Q: What is the target, and how does the starting design sit on it?

The target is dTDP-4-dehydrorhamnose 3,5-epimerase from the Patescibacteria group, possibly just one domain: MASLYQPLKELKIMEGVFETGIKGLWYIERKQFDDERGFFAEIAYIDKIARLIGQKLVIKQVNYSRSLDRVVRGMHAEDWKKLITVTCGLAFCALADIRPDSASFGKVVNFKLGEGGLGGSLFVEEGIANSFCVIKGPVDYVYCVDRQYSDRDSKGDVAISLFDPDLKIDWPLKKEEMILSERDKNSVSLRQRFPDKF

The starting design is a 78-residue minibinder: GSEELERQFRELAEDVARLIREPRIYEMRIVPDENDDGETVTVTLYYLDPEGRPREKVYRIAEEAVNRLVAAILNVKR

Structure prediction before any mutation:
């Protein structure tokens, strides 16, 4: 069975930044404070990501969704960088490297993010697919991106099946109990989208 | 001026906090203003009213306040 990601000390590459085994996917630790230190910690956090990637991170859009129990979304890969945070609830998040030229093509890493799981964020480079299943709703799934829809070529956007037989994601919810969008019901397999990889 | 930009930031932050609880935000766009040497941005907040109708509200804030805005969003709890 696929295990849940843990930010083990061996994975740390700088203070609060951890490798995941997929190049371009990092776990970013967030410290929570009940006073004004939390606000300043979040500012330093964004600067930390800029140092990680060696360039200024300019957030151009914030996408917010609220999902109830049984909701599953994904798998979506886009041509933009994503900073993913679960700010309410608890979600099982599966991230897959579906970049056809990647040495880790087909690799999946599973996270439990939110209340009762990991409190940090995921920083995700272009082409890595994200998805989530609500464990304890409502889930607030916030992702900040460095482009707007108008600034990119959407023809490269990929929706891959949550049930892809090569990814083999072990969802914590039976397929028949899931609430899926029409887009996510109509997604393709990795073999259909990237036939040259098989 | 600077005081007006900070006033709009405070209004935006208050609206974000309220709209997360009571109808809901679904998107925010942050666009640099071309005629201010990149020192200001226009923020458009997209949300649903209580009847589920899409609405938008526009703010102008200092570019340097964008990270404060993101921090405010990430720290809103329910």
């Amino acid at each position: 069975m696929a295990s849940l990601y843990q930010p083990l000390k061996e994975l740390k590459i700088m203070e609060g930044v951890f490798e995941t085994g997929i190049k371009g996917l990092w776990y970013i630790e967030r410290k929570q404070f009940d006073d004004e230190r939390g606000f300043f910690a979040e500012i330093a956090y964004i600067d930390k990501i800029a140092r990680l990637i060696g360039q200024k991170l300019v957030i151009k859009q914030v996408n917010y969704s609220r999902s109830l129990d049984r909701v599953v979304r994904g798998m979506h890969a886009e041509d933009w960088k994503k900073l993913i945070t679960v700010t309410c609830g608890l979600a099982f998040c599966a991230l897959a490297d579906i970049r056809p030229d990647s040495a880790s093509f087909g690799k999946v890493v599973n996270f439990k993010l939110g209340e009762g799981g990991l409190g940090g964020s995921l920083f995700v480079e272009e082409g890595i697919a994200n998805s989530f299943c609500v464990i304890k709703g409502p889930v607030d799934y916030v992702y900040c991106v460095d482009r707007q829809y108008s600034d990119r070529d959407s023809k490269g956007d990929v929706a891959i099946s949550l049930f892809d037989p090569d990814l083999k994601i072990d969802w914590p919810l039976k397929k028949e109990e899931m609430i899926l969008s029409e887009r996510d019901k109509n997604s393709v397999s990795l073999r259909q989208r990237f036939p040259d990889k098989f | 001026g600077s005081e007006e930009l900070e006033r709009q930031f405070r209004e935006l932050a208050e609206d974000v906090a309220r709209l997360i609880r009571e109808p809901r935000i679904y998107e925010m766009r942050i666009v640099p203003d071309e005629n201010d040497d990149g020192e200001t941005v226009t923020v458009t907040l997209y949300y649903l009213d209580p009847e589920g109708r899409p609405r938008e509200k526009v703010y102008r804030i200092a570019e340097e306040a964008v990270n404060r805005l993101v921090a405010a969003i990430l720290n809103v709890k329910r």

A: All structures and outcomes here come from prediction, and real binding may differ. The binder's first strand pairs through its backbone with the target strand running from Lys60 to Arg66. Its second helix rests against the target's Phe39, Glu42, Ile46, Thr85 and Val142, and its tail reaches the target's Cys88.

Q: Binder Tyr26 forms a backbone hydrogen bond with target Tyr64, and Leu74 sits against target Thr85 and Val142. Do Y26E and L74A together weaken the predicted hold?

A: Yes, greatly, and no reliable pose emerges. Alanine may leave a nonpolar patch uncovered, but either replacement could be responsible.

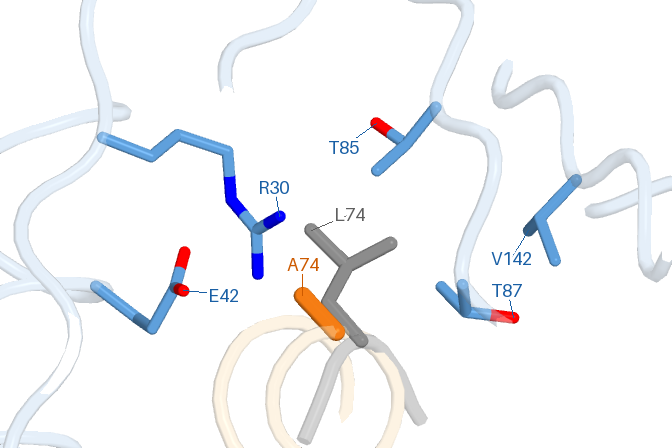
L74A laid onto the starting pose near target Arg30, Thr85 and Val142, with the old side chain gray, the new one orange and target residues blue. The close-ups each come from a single predicted structure, whose polar contacts are dashed; the discussion ignores those that don't recur across predictions.

Q: Met28 pairs its backbone with target Val62. What does M28F do to predicted affinity?

A: It lowers it sharply, leaving no dependable pose. A rigid ring may fit poorly where flexible methionine can adapt.

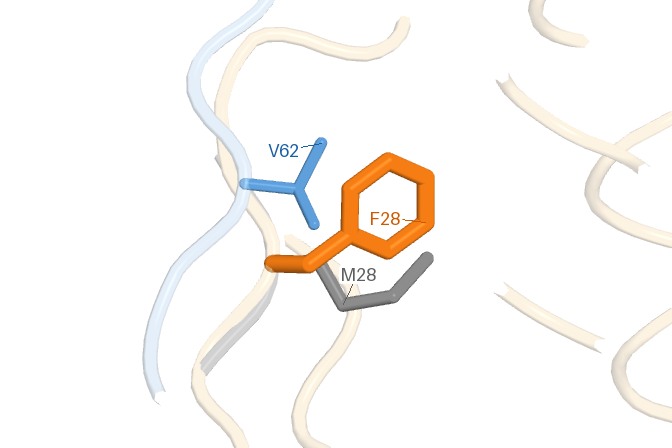
M28F laid onto the starting pose beside target Val62.

Q: What is the expected outcome of Y26I, at the residue paired with target Tyr64?

A: Binding is likely impaired. Ile26 only grazes that tyrosine and loses the backbone bond, so its branched shape may suit this loop poorly.

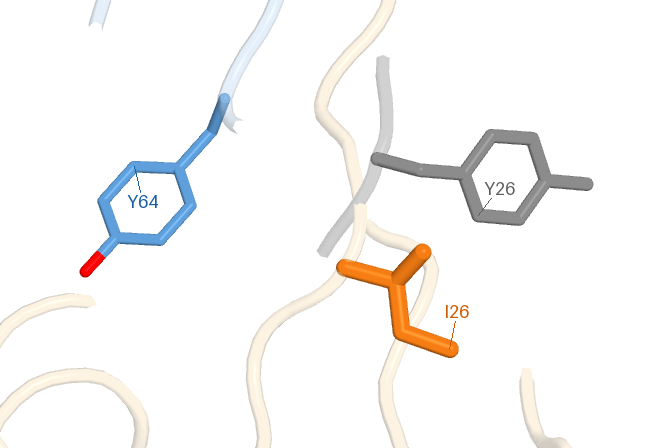
Y26I beside target Tyr64.

Q: Arg29 lies against target Gln148, and Glu63 forms a salt bridge with target Lys56. Claim: R29K with E63K improves predicted binding. Agree?

A: Disagree; it is predicted to be far worse, with no trustworthy pose. Lys63 could repel the target's lysine, though the two replacements cannot be separated.

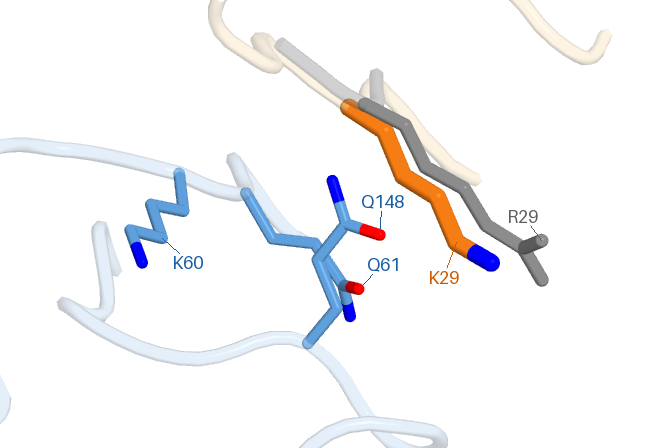
R29K laid onto the starting pose near target Lys60, Gln61 and Gln148.

Q: Besides touching target Thr85 and Val142, Leu74 makes a backbone bond to target Arg30. Is L74I expected to stick better?

A: No, predicted binding stays about level, and the starting sequence remains the working design. Isoleucine keeps the bond and the Thr85 contact while trading Val142 for contact with Arg30, apparently an even exchange.

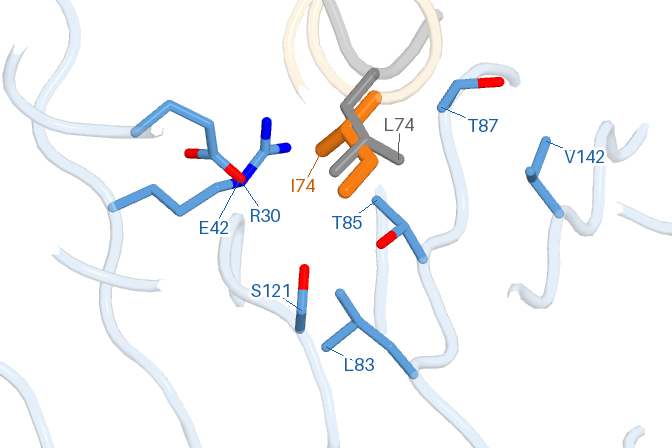
L74I near target Arg30, Thr85 and Val142.

Q: Ile20 touches target Tyr64 and bonds through its backbone to target Arg66. Should I20V be avoided together with L74F, at the residue against target Thr85 and Val142?

A: Yes, predicted binding drops steeply and the placement becomes uncertain. Shorter valine may lose useful packing, or the ring may sit badly; neither is isolated.

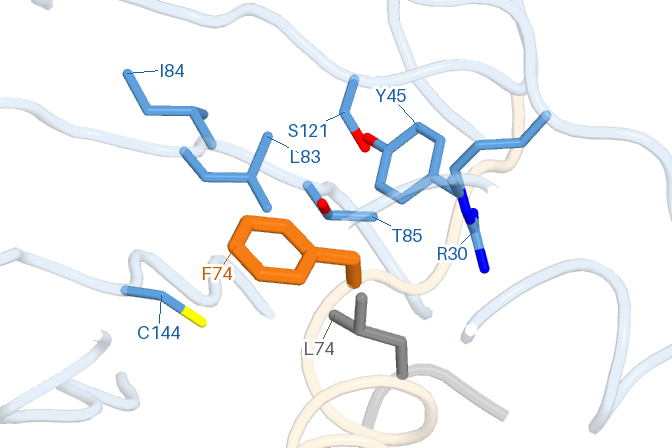
L74F laid onto the starting pose near target Arg30, Tyr45 and Thr85.

Q: Leu5, in the first helix, has no stable target contact, while Tyr26 pairs with target Tyr64. Do L5N and Y26F loosen the modelled hold?

A: No, it is predicted to become much firmer, and this is the new working design. Phe26 keeps the backbone bond and also packs against Tyr64. Nearby, binder Ile25, Glu27 and Met28 gain contacts with target Ser65, Asn63 and Val62, respectively. Closer seating along the strand may explain the gain, though Asn5, still without steady contact, could contribute indirectly.

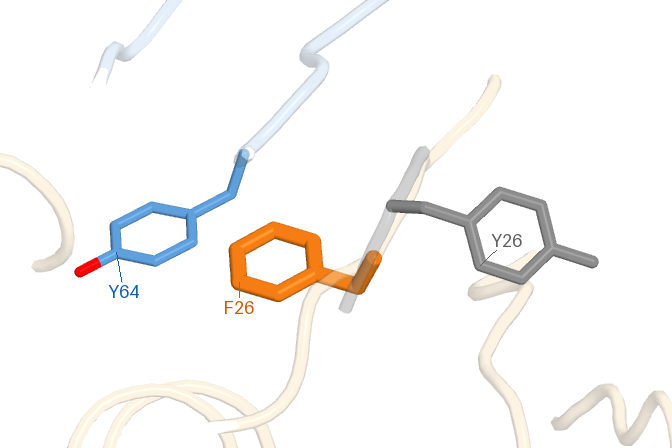
Y26F beside target Tyr64.

Q: Ala71 nestles against target Phe39 and Glu42, and Lys77 now has no lasting contact. What do A71F and K77Q do to computed affinity?

A: It falls a long way, and no convincing pose remains. Crowding the target helix with a large ring is the likelier cause, though unproven.

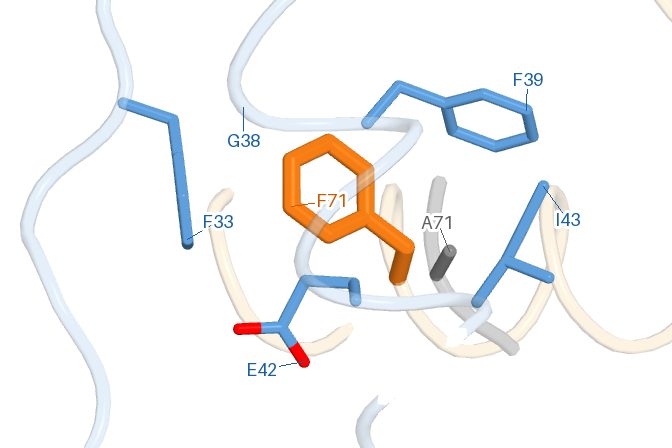
A71F near target Phe39, Glu42 and Ile43.

Q: Phe26 bonds and packs with target Tyr64, and Val31 brushes target Gln148. What is expected of F26L with V31T?

A: Binding is likely weaker. Thr31 gains a hydrogen bond to Gln148, but Leu26 only skims target Asn63 and Tyr64, and binder Ile25 and Glu27 lose their recently gained contacts. As with isoleucine, an aliphatic residue at 26 seems to support the pairing poorly.

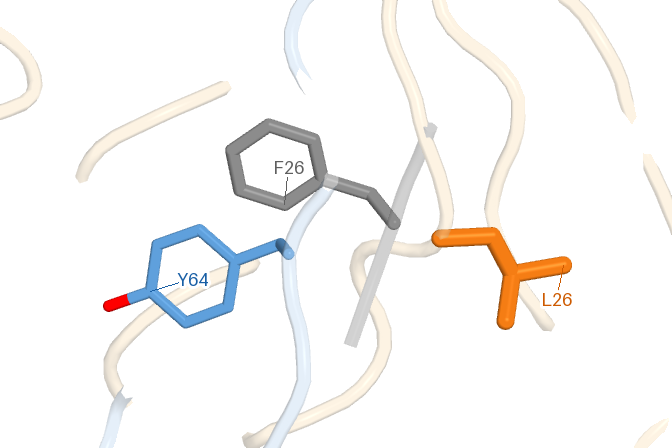
F26L beside target Tyr64.

Q: Phe26 rests on target Tyr64, and Ala72 grazes target Phe39. Claim: F26D with A72F is a better predicted binder. Agree?

A: Agree, and it becomes the working design. The pose shifts, with the strand pairing sliding by two residues: Asp26 now pairs with target Arg66, and Met28 with target Tyr64. Binder Ile20 and Glu22 gain backbone bonds to Arg66, while Pro23, Ile25 and Glu27 each lose a contact. Phe72 still only grazes Phe39. The new alignment plausibly explains the gain, but neither replacement can take sole credit.

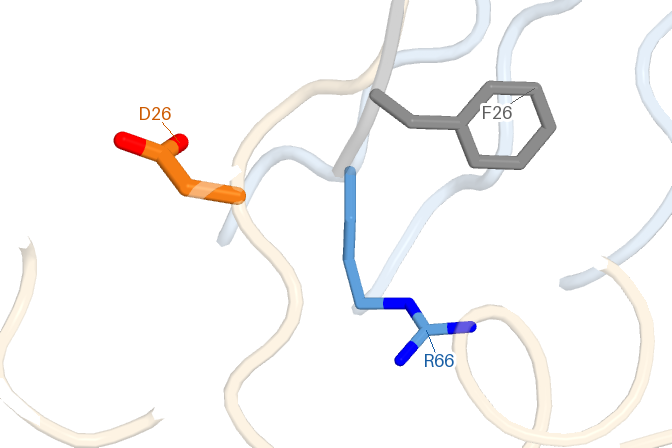
F26D beside target Arg66, with the earlier binder laid onto this variant's pose.

Q: Asp33 hydrogen-bonds to target Gln148, and Leu74 still touches target Thr85 and Val142. Are D33H and L74Y expected to make the binder stick better?

A: No, predicted binding hardly moves, so neither is kept. His33 loses the bond. Tyr74 gives up the backbone bond to target Arg30, but hydrogen-bonds to Thr85 and reaches target Glu42. Gains and losses may cancel.

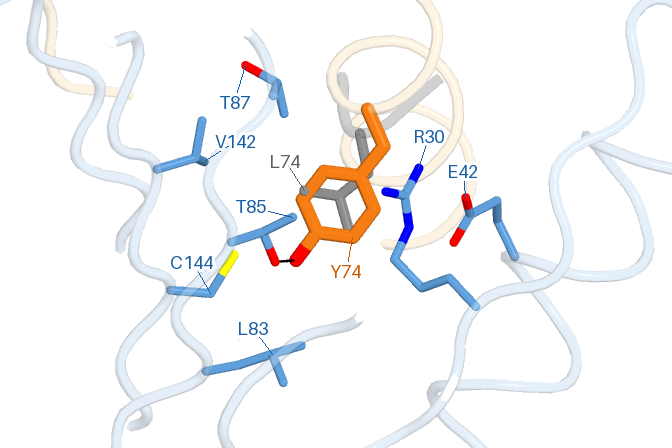
L74Y near target Glu42, Thr85 and Val142.

Q: Glu22 bonds through its backbone to target Arg66. Should E22L be avoided?

A: Not necessarily; it is predicted to be neutral, and is not carried forward. Leucine makes the same bond, which probably depends little on the side chain.

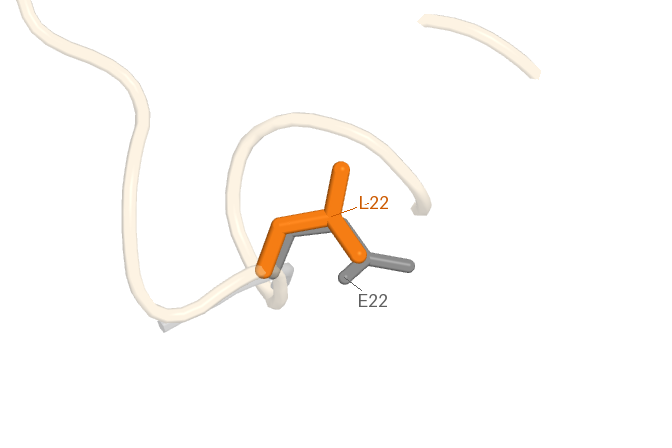
E22L, with no target residue close enough to be drawn.

Q: Met28 pairs and packs with target Tyr64, and Ile30 pairs with target Val62. Do M28V and I30T reduce the predicted hold?

A: Yes, severely. Both backbone pairings survive, but Val28 no longer packs against Tyr64, and threonine makes position 30 more polar. Backbone bonds alone appear insufficient here.

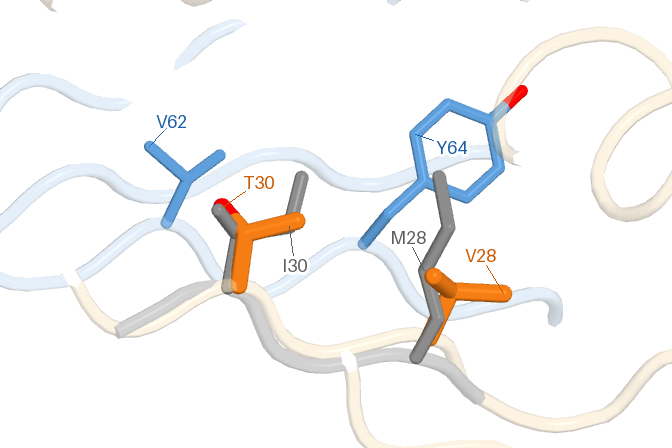
M28V and I30T beside target Val62 and Tyr64.

Q: What does L74Y alone do to predicted affinity, replacing the leucine against target Thr85 and Val142?

A: Nothing meaningful, so leucine stays. Tyrosine touches target Glu42, Tyr45, Thr85 and Val142 and hydrogen-bonds to Thr85, perhaps just offsetting the lost bond to target Arg30. Since this ring fits, size alone hardly explains the earlier variant with L74F.

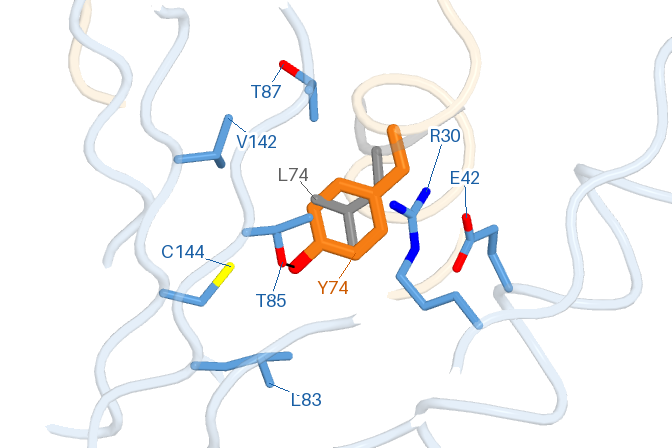
L74Y near target Arg30, Glu42, Thr85 and Val142.

Q: Val70 touches target Ile46, Ile59 and Cys144. Arg78 lies against target Cys88 and the like-charged Arg66, bonds to the backbone of target Pro138, and forms a salt bridge with target Asp140. What is expected of V70L with R78L?

A: Binding is likely reduced. Leu70 loses Ile59, and Leu78 retains only Cys88. Losing arginine's polar bonds may outweigh any relief from charge repulsion, though V70L could share the blame.

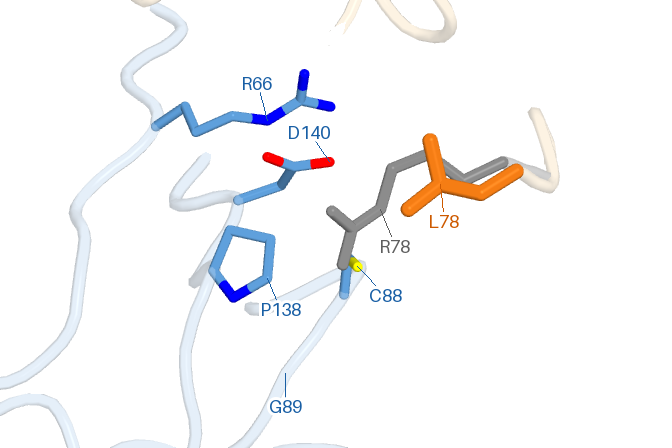
R78L near target Arg66, Cys88, Pro138 and Asp140.

Q: Lys77 brushes target Gln32, and Arg78 bonds to target Pro138 and Asp140. Claim: K77T with R78V improves predicted binding. Agree?

A: Disagree; it is predicted to bind worse. Thr77 has no stable contact, and Val78 only skims target Arg66, Cys88 and Asp140. This again suggests that arginine's reach and charge matter.

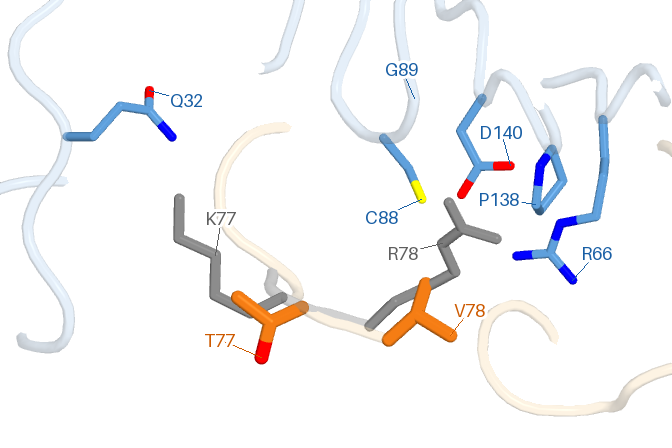
R78V and K77T near target Gln32, Arg66, Cys88 and Asp140.

Q: Val31 lies against target Gln61 and Gln148, and Glu63 bridges to target Lys56. Are V31I and E63S expected to make the binder stick better?

A: No, predicted binding is roughly unchanged, and neither is kept. Ile31 keeps both contacts, while Ser63 loses the salt bridge, which therefore seems dispensable in this pose.

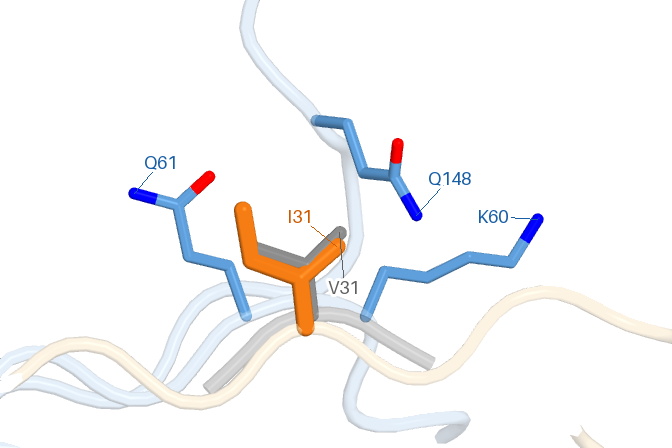
V31I near target Lys60, Gln61 and Gln148.

Q: Pro32 rests against target Lys60 and makes a backbone bond to target Gln148. Should P32I be avoided?

A: No, it boosts predicted binding and joins the working design. Ile32 keeps both interactions and adds a backbone bond with Lys60, although binder Asn75 loses touch with target Gly38. Unlike proline, isoleucine has a backbone NH to donate, which probably lets the strand pairing extend.

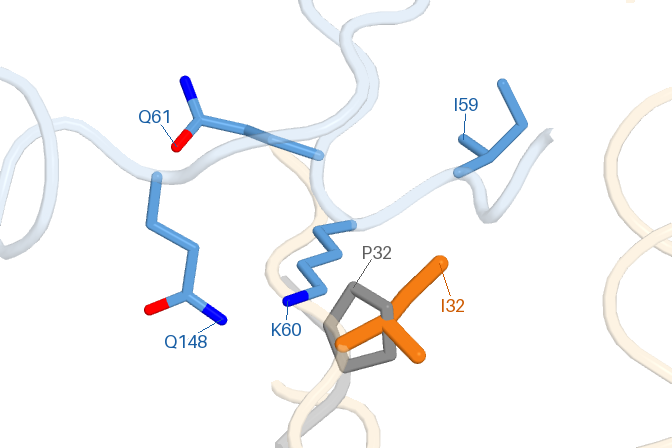
P32I near target Ile59, Lys60, Gln61 and Gln148.

Q: Which design is best overall?

A: The one carrying L5N, Y26D, P32I and A72F. It is predicted to bind far better than the start, with a confidently modelled interface: GSEENERQFRELAEDVARLIREPRIDEMRIVIDENDDGETVTVTLYYLDPEGRPREKVYRIAEEAVNRLVAFILNVKR

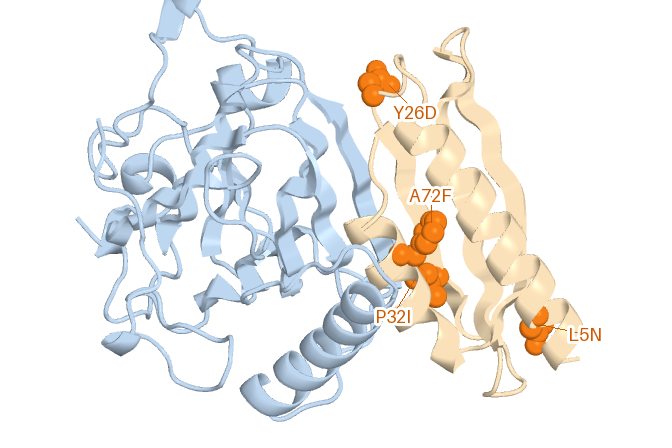
The final complex, with the target pale blue, the binder pale orange and side chains that differ from the start as orange spheres.

Q: What does this target want from a binder?

A: The predictions favor extended backbone pairing, with binder positions 26, 28, 30 and 32 meeting target Arg66, Tyr64, Val62 and Lys60. They favor methionine at 28, isoleucine at 30, and isoleucine over proline at 32. Position 26 depends on the pose: phenylalanine suits the original alignment and aspartate the shifted one, while variants with isoleucine or leucine fare worse.

On the second helix, they favor valine at 70 against target Ile46 and Ile59, small alanine at 71 against target Phe39, and leucine, isoleucine or tyrosine at 74 over target Thr85. Arginine at 78 supplies the reach and charge for target Asp140 and Pro138. The side chain at 22 and the salt bridge from 63 seem less important.

The predictions argue against phenylalanine at 28. They also discourage shrinking 28 while making 30 polar, adding bulk at 71, and putting an aliphatic residue at 78, though those warnings rest on paired replacements.